# Substitutions in an antibody Fv against methylphosphotriester-DNA alkyltransferase

A phenylalanine, flanked by proline and tyrosine on a helix, marked the site on this target, the methylphosphotriester-DNA alkyltransferase of Bacillales. All structures and outcomes here came from computation and interface scoring, with nothing measured experimentally.

Target sequence, possibly a single domain: MNVEFFQSIQEVEAAGYRACKRCQPEIECSPQTQLIQQVTSFIINAYKQKVTLQDMADHVGISPFYLERLFKQVKAETPRAYLEKIRIDKAAHLLKHTDYTSLEICYEAGFQSPSNFYKVFRRLKNCSPTEYRNL

Starting Fv, numbered sequentially along each chain: VH: EVQLQQSGPELVKPGASVKISCKTSGYTFTNYSLYWVKQSLGKSLEWIGGNILLLGDTTYKQFFKGKATLTVDKSSSTAYMELRSLTSEDSAVYYCARELLIGLSAMAFWGQGTSVTVSS VL: DIVMTQSQKFMSTSVGDRVSVTCKSSQNIYRNLAWYQQKPGQSPKALIYSASNRASGVPDHFTGSGSGTDFTLTISNVQSADLAEYFCQQYYREVLTFGGGTKLEIK

Computed backbone of the complex, before any changes:
């Protein structure tokens, strides 16, 4: 995982949350912004665990179909795609900063199978984990 | 207090159209989804569709596409359902209902219902 | 569309009894289920959401249980005011669907 990239994503999400909390007293953060920040915070903190769409929906107290629509509208992606990006950022960080095997990194990033890990990594990074480590 | 006030009963001939209103009060109209439900005499409840107002979206059960048109007037906090090409099978009580919480589609607040009778 | 089935169309009971209304979904809906009460001549009233959470103002003798595909509304210590029809409804998918209803009669 690129430390700067992963830190930047988390810092941007955290900064957006803090800025919302510092809104003027007479102006509340939009309901959409509040719900999305709850979902993204949950994903960032729970990515290593098995996380389903229902788990994300339960955390926020909305239905899964509403979560999908909301996330697509605000983030222009699915909640699952966002989770994959967070996991791959973690994996990329570990590839650069540890001697862990690709298999160990797969599970540390929260993937449930190596075949899925390699497929998603190549899709998002345009190279294999081994190639990424050597860049 | 959340209130949903529907327009009065309609007696119409086959082939005509009818437009039912649902005037809301006691909450921020644009934050909550508003749904329409059909109940034929002695039958269960059937979801028609709704306005997902927070997201600016309108959704329909497939059967009701082309039969029902769901619109809103934000300035008056009023939702409308237009039923077209009416037949005797459209005779029912129609309800508007608001979701319980933003994004939680249990229907906690119901209008009083609008009876539509289609007679030849 | 997710089919919601209430196999018992009619139930007859007495004041003080315990009664269970069942609802089955055609697929896993997790806990995305609501129960409604409709008294004669009235609009539906929400009783339960998220399978087991009582809506505001609903008496404690209404209890929701179940998850996945099998759900139950239990009415303990039945009262005459519980004369009504009871419907389940799923909100797991965009197209919301209701069960066929169960009419409860009090003797």
């Amino acid at each position: 995982m690129n430390v700067e990239f992963f830190q930047s994503i988390q810092e941007v999400e955290a900064a957006g949350y803090r800025a919302c909390k510092r809104c003027q007293p007479e102006i509340e953060c939009s309901p959409q912004t509040q719900l999305i920040q709850q979902v993204t915070s949950f994903i960032i903190n729970a990515y290593k665990q098995k996380v389903t769409l229902q788990d994300m929906a339960d955390h926020v107290g909305i239905s899964p179909f509403y979560l999908e629509r909301l996330f697509k509208q605000v983030k222009a992606e699915t909640p699952r795609a966002y989770l994959e990006k967070i996991r791959i950022d973690k994996a990329a960080h570990l590839l650069k900063h540890t001697d862990y095997t690709s298999l160990e990194i797969c599970y540390e990033a929260g993937f449930q199978s190596p075949s899925n890990f390699y497929k998603v990594f190549r899709r998002l990074k345009n190279c294999s984990p081994t190639e990424y480590r050597n860049l | 207090e959340v209130q949903l006030q529907q327009s009065g009963p309609e007696l119409v001939k086959p082939g005509a159209s009818v437009k039912i209103s649902c005037k809301t009060s006691g909450y921020t109209f644009t934050n909550y989804s508003l749904y329409w439900v059909k109940q034929s005499l002695g039958k269960s409840l059937e979801w028609i569709g709704g306005n997902i107002l927070l997201l600016g979206d309108t959704t329909y059960k497939q059967f009701f596409k082309g039969k029902a048109t769901l619109t809103v007037d934000k300035s008056s906090s009023t939702a409308y359902m237009e039923l077209r090409s009416l037949t005797s099978e459209d005779s029912a009580v129609y309800y508007c209902a608001r979701e319980l919480l933003i994004g939680l589609s249990a229907m906690a607040f119901w209008g009083q219902g609008t009876s539509v009778t289609v007679s030849s | 569309d997710i089919v919601m089935t209430q196999s018992q169309k009619f139930m007859s009971t007495s004041v003080g009894d315990r009664v269970s209304v069942t609802c089955k979904s055609s697929q896993n809906i997790y806990r995305n289920l609501a129960w409604y009460q409709q008294k004669p001549g009235q609009s539906p009233k929400a009783l339960i959401y998220s399978a087991s959470n009582r809506a505001s103002g609903v008496p404690d003798h209404f209890t929701g249980s179940g998850s996945g595909t099998d759900f139950t509304l239990t009415i303990s210590n039945v009262q005459s005011a519980d004369l009504a029809e009871y419907f389940c409804q799923q909100y797991y998918r965009e197209v919301l669907t209701f069960g066929g209803g169960t009419k409860l009669e009090i003797k």

Initially, heavy CDR-H2 lay against target Pro31, Gln32 and the helix bearing Tyr66 and Arg69. CDR-H3 hydrogen-bonded to target Ser63, while the light chain covered target Gln54, Pro64 and Phe65. Each candidate was made from, and compared with, the incumbent, the best design so far.

## Arginine in place of heavy Leu101, aspartate in place of light Arg93

This candidate was a better predicted binder and became the incumbent. In CDR-H3, arginine hydrogen-bonded to the backbone of target Gly61, where leucine had made no lasting contact. In CDR-L3, aspartate gave up a faint contact with target Phe65. The long hydrogen-bond donor plausibly helped, but neither substitution was tested alone.

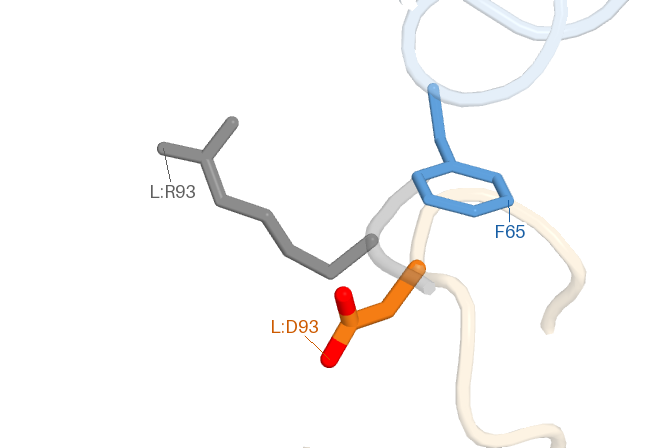
Aspartate (new, orange) in place of light Arg93 (old, gray), near target Phe65 (blue). These views use one predicted model apiece and draw its polar contacts as dashes; the discussion ignores those that don't recur across predictions.

## Proline in place of heavy Leu54, aspartate in place of light Asn32

The pair was far inferior by the score and could not be placed reliably. Heavy Leu54 had packed against target Pro31 and Gln32, its backbone hydrogen-bonding to the latter; light Asn32 had grazed target Gln54, Ser63 and Pro64. Proline may have distorted CDR-H2, or the new charge may have lacked a partner.

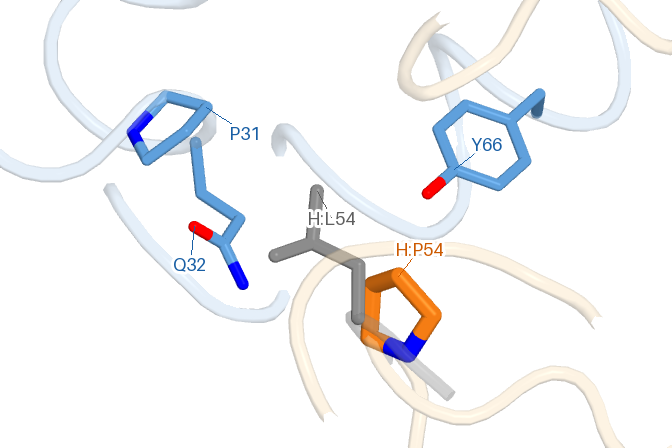
Proline in place of heavy Leu54, with target Pro31, Gln32 and Tyr66.

## Arginine in place of light Tyr30, serine in place of light Tyr92

Binding was predicted to be far weaker, with no dependable pose. The tyrosines had rested against target Gln54 and Pro64, respectively. Losing both rings probably removed much of the light chain's packing surface.

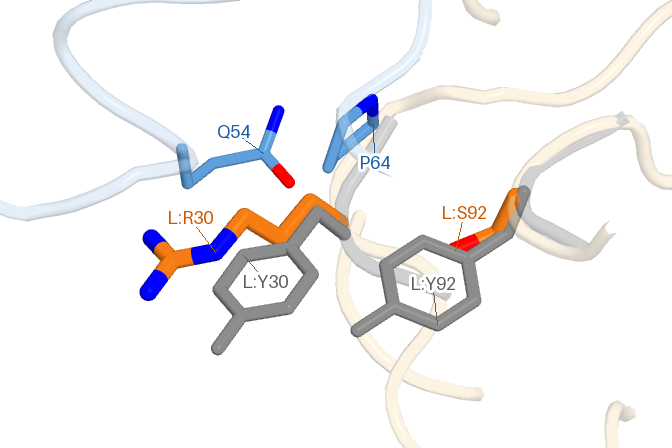
Arginine and serine in place of light Tyr30 and Tyr92, with target Gln54 and Pro64.

## Lysine and histidine in place of heavy Arg101 and Ser105, tyrosine and leucine in place of light Asn32 and Ala55

This was a much poorer predicted binder, and its pose was uncertain. Heavy Arg101 had bonded to target Gly61 and light Asn32 had skimmed the site; the other two had no persistent contact. A lost bond or crowding by larger residues could have been responsible.

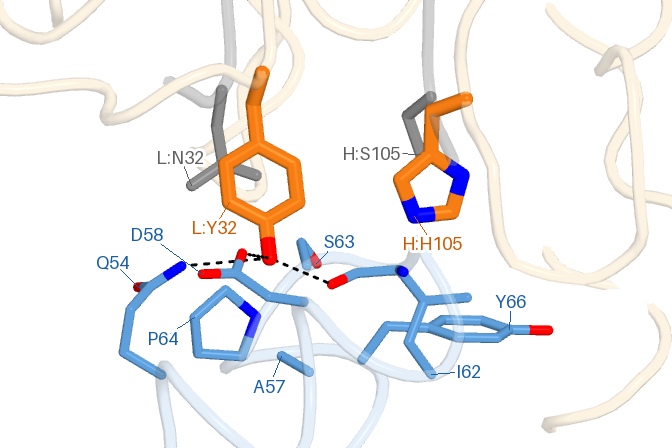
Tyrosine in place of light Asn32 and histidine in place of heavy Ser105, near target Gln54, Ser63 and Pro64.

## Leucine in place of heavy Asn31, isoleucine in place of heavy Leu55

The candidate was inferior by the score. Heavy Leu31 packed against target Pro31, but heavy Leu54 lost that contact. Isoleucine kept target Tyr66 and the backbone bond to Gln73 while losing Leu70, suggesting that branching nearer the backbone suited this helix less well.

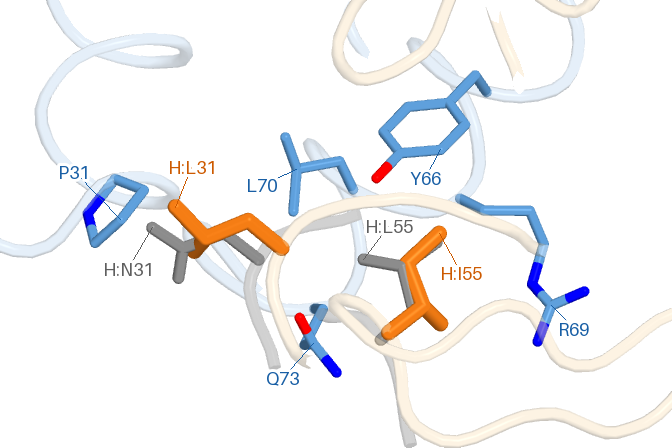
Leucine and isoleucine in place of heavy Asn31 and Leu55, near target Pro31, Tyr66 and Leu70.

## Proline in place of light Tyr91, threonine in place of light Tyr92

Predicted binding weakened. Proline, like the tyrosine before it, only brushed target Ser63. Threonine traded packing against target Pro64 for glancing contacts, probably because it offered less surface than an aromatic ring.

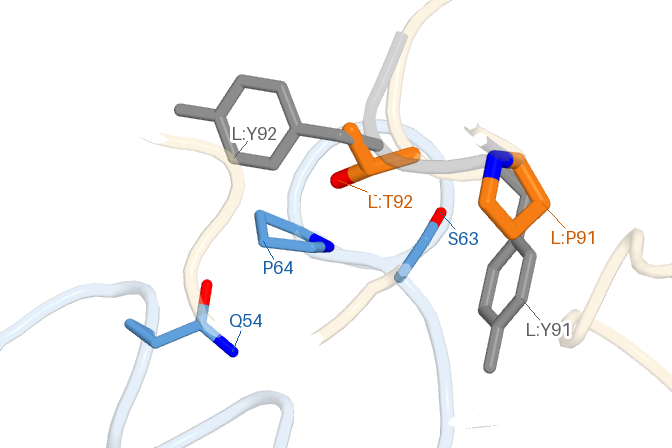
Proline and threonine in place of light Tyr91 and Tyr92, near target Ser63 and Pro64.

## Lysine in place of heavy Ser33, isoleucine in place of heavy Leu54

These substitutions gave a far poorer predicted binder without a trustworthy pose. Serine had just reached target Tyr66, where a long, charged lysine may not have fitted. Isoleucine may also have disturbed the contacts with target Pro31 and Gln32.

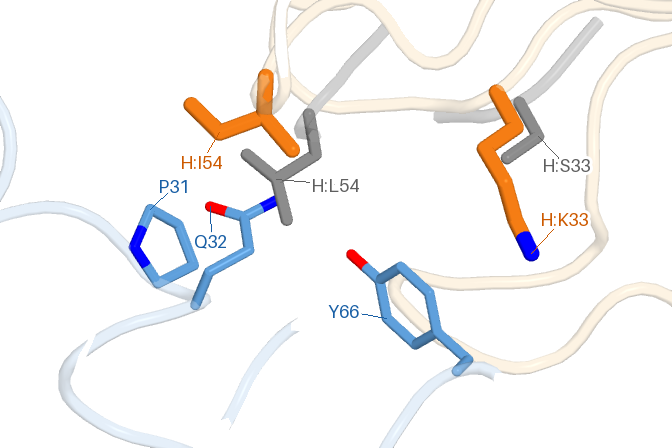
Lysine and isoleucine in place of heavy Ser33 and Leu54, with target Pro31, Gln32 and Tyr66.

## Valine in place of light Tyr30, tryptophan in place of light Tyr92

By the score, this candidate was about level with the incumbent, which stayed. Valine still packed against target Gln54, and tryptophan against target Pro64. Light position 30 apparently did not require a ring, while position 92 accepted a larger one.

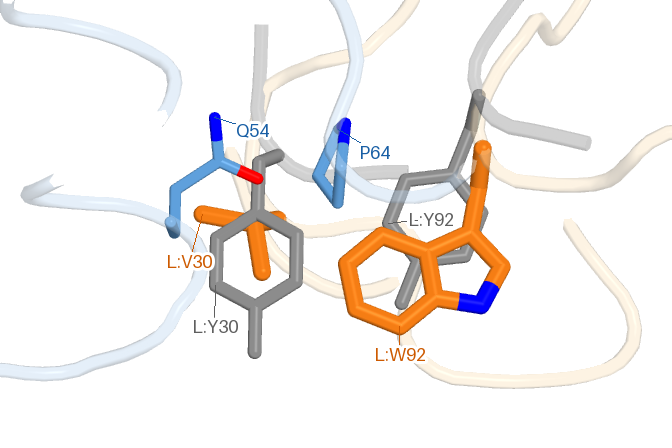
Valine and tryptophan in place of light Tyr30 and Tyr92, with target Gln54 and Pro64.

## Tryptophan in place of heavy Ile52, aspartate in place of heavy Leu104

This candidate was predicted to bind more weakly. Isoleucine had grazed target Tyr66; tryptophan packed against both it and Phe65, but heavy Leu54 lost its backbone bond to target Gln32. Aspartate, like leucine, skimmed target Gly61. Bulk or an unpaired charge may have outweighed the added packing.

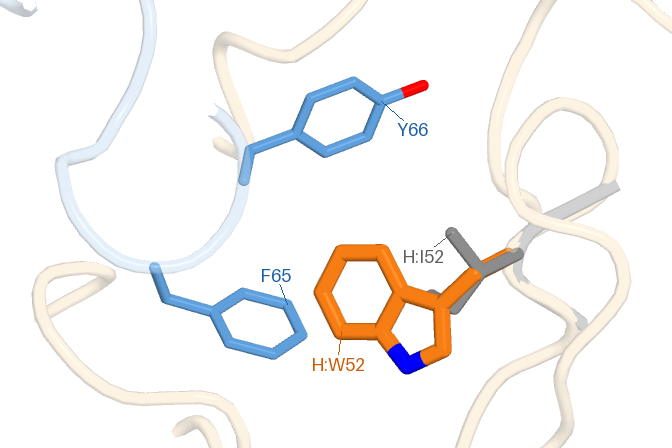
Tryptophan in place of heavy Ile52, with target Phe65 and Tyr66 and the old binder overlaid on the new pose.

## Leucine in place of heavy Ile52, glycine in place of heavy Ala108

Superior by the score, this pair was carried forward. Leucine packed against target Phe65, although heavy Leu54 again lost its bond to target Gln32. Heavy position 108 made no stable contact either way. A moderate aliphatic side chain may have suited the ring, though glycine could have acted indirectly through CDR-H3.

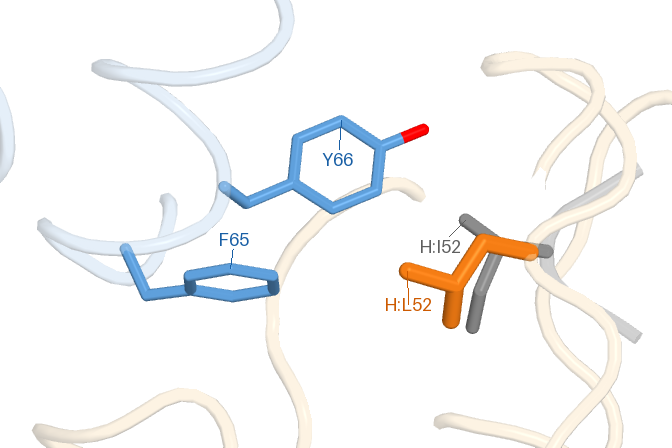
Leucine in place of heavy Ile52, with target Phe65 and Tyr66.

## Isoleucine in place of heavy Leu34, proline in place of light Val95

Predicted binding was essentially unchanged, and neither substitution was kept. Neither position engaged the target steadily, before or after. Elsewhere, the heavy chain gained packing against target Phe65, Arg69 and Gln32 and lost some against Gln73, with no evident net benefit.

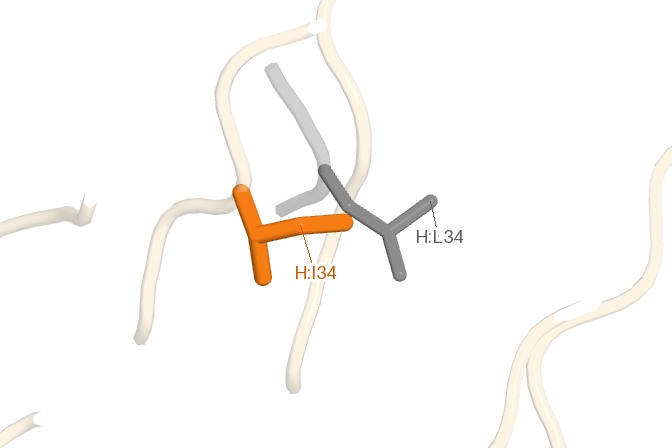
Isoleucine in place of heavy Leu34, with no target residue close enough to draw.

## Arginine, tryptophan and asparagine in place of heavy Leu54, Asp57 and Ser105, phenylalanine in place of light Tyr30

The result was far inferior by the score. Tryptophan replaced a salt bridge to target Arg69 with packing, and arginine kept target Pro31 but lost Gln32. Asparagine gained a hydrogen bond to target Ser63, and phenylalanine retained target Gln54. Breaking the charge pair was a likely, though unisolated, cost.

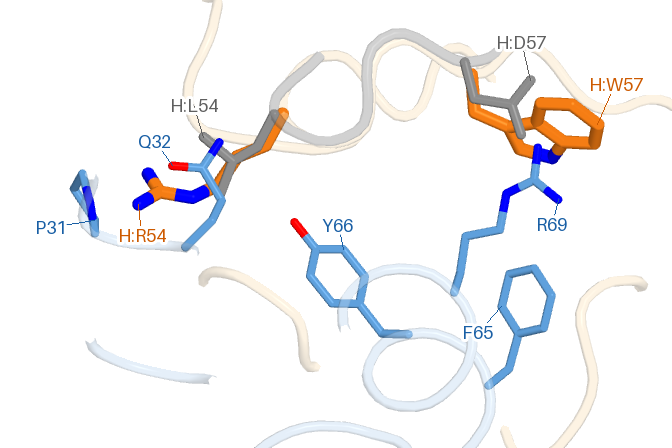
Arginine and tryptophan in place of heavy Leu54 and Asp57, near target Pro31, Gln32 and Arg69.

## Isoleucines in place of heavy Leu52 and Leu55, tryptophan and glycine in place of light Tyr30 and Tyr91

A poorer predicted binder resulted. Heavy position 52 switched from target Phe65 to Tyr66, and heavy position 55 stopped packing against target Gln73 while keeping its backbone bond. The light positions retained their contacts. The pattern again suggested a preference for leucine in CDR-H2.

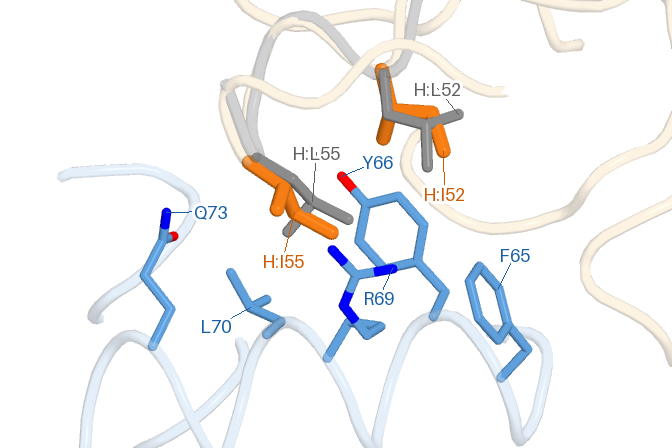
Isoleucines in place of heavy Leu52 and Leu55, near target Phe65, Tyr66 and Gln73.

## Glycine in place of heavy Ser33, isoleucine in place of heavy Leu104

This candidate was predicted to bind much more weakly. Glycine lost a faint contact with target Tyr66, while isoleucine settled more firmly against target Gly61. Heavy Ile102 gained packing against target Tyr66, but CDR-H2 lost it against target Pro31 and Gln73. These mixed changes did not readily explain so large a decline.

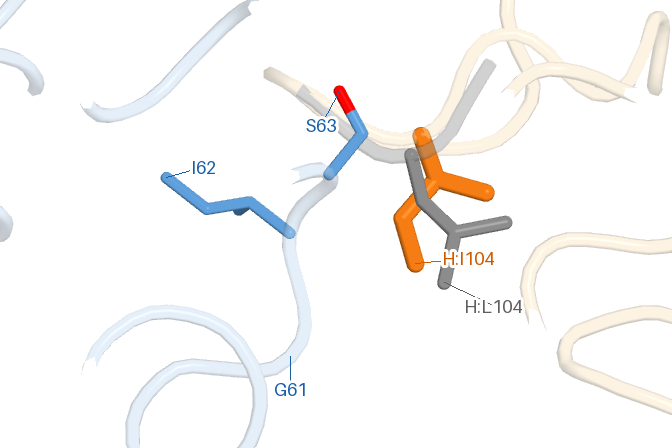
Isoleucine in place of heavy Leu104, with target Gly61, Ile62 and Ser63.

## Leucine and aspartate in place of heavy Asn31 and Glu99, alanine and proline in place of light Glu94 and Val95

Predicted to bind more tightly, this candidate became the incumbent. The pose shifted: whereas asparagine had grazed target Pro31, leucine packed against target Val12 and Glu13, and heavy Thr28 gained hydrogen bonds to that glutamate. Alanine kept target Phe65 but surrendered a salt bridge to target Arg69. Aspartate lost a marginal contact with target Tyr66, and proline made no steady contact. The new CDR-H1 contacts seemingly outweighed the losses, which included some CDR-H2 packing.

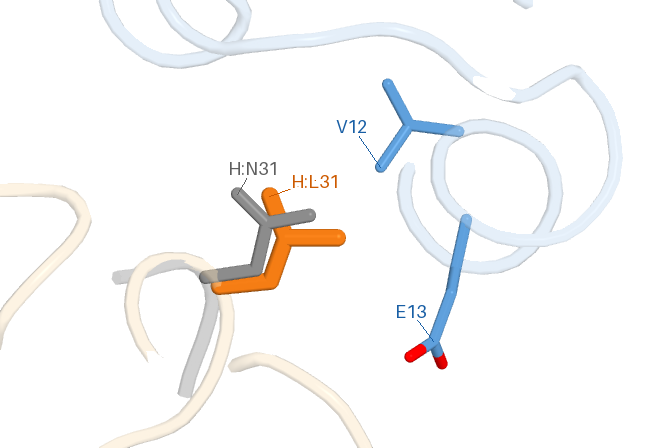
Leucine in place of heavy Asn31, with target Val12 and Glu13 and the old binder overlaid on the new pose.

## Isoleucine in place of heavy Leu34; serine, glutamate and valine in place of light Asp93, Ala94 and Pro95

The combination was inferior by the score. Contacts at the substituted positions were unchanged, with glutamate lying against target Phe65 without regaining its salt bridge. Heavy Leu31 moved from target Val12 toward Pro31, and heavy Thr28 lost part of its hold on target Glu13. CDR-L3 or heavy position 34 may therefore have influenced how CDR-H1 sat.

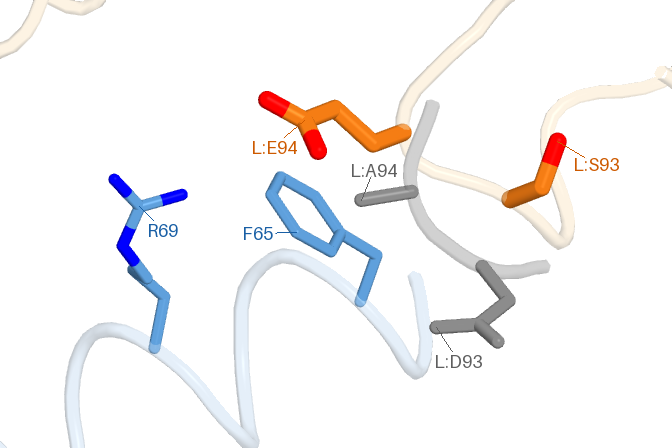
Serine and glutamate in place of light Asp93 and Ala94, with target Phe65 and Arg69.

## The substitutions carried forward

The best design combined heavy Leu31, Leu52, Asp99, Arg101 and Gly108 with light Asp93, Ala94 and Pro95. It was a far better predicted binder than the start, with a confidently modelled interface.

Final sequence: VH: EVQLQQSGPELVKPGASVKISCKTSGYTFTLYSLYWVKQSLGKSLEWIGGNLLLLGDTTYKQFFKGKATLTVDKSSSTAYMELRSLTSEDSAVYYCARDLRIGLSAMGFWGQGTSVTVSS VL: DIVMTQSQKFMSTSVGDRVSVTCKSSQNIYRNLAWYQQKPGQSPKALIYSASNRASGVPDHFTGSGSGTDFTLTISNVQSADLAEYFCQQYYDAPLTFGGGTKLEIK

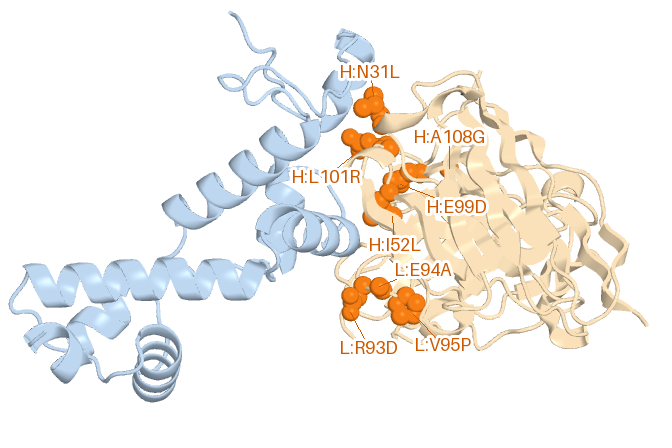
The final complex, with the target pale blue, the binder pale orange and side chains differing from the start as orange spheres.

The predictions favored nonpolar surroundings for target Phe65, supplied by heavy Tyr35, Trp47 and Leu52 and light Ala94 and Leu96. They also favored leucines at heavy 31, 54 and 55, against target Val12, Pro31 and Leu70 respectively, and an aromatic ring at light 92 against target Pro64. Polar partners completed the interface: heavy Asp57 for target Arg69, heavy Thr28 and Tyr32 for target Glu13, and CDR-H3 hydrogen bonds for target Ser63. Heavy Arg101 ended against target Gln10.

The predictions disfavored candidates that replaced heavy Ser33, Leu54 or Asp57, put isoleucine at heavy 55, or placed a small polar residue at light 92. Because substitutions always came in groups, each of these preferences remained an inference.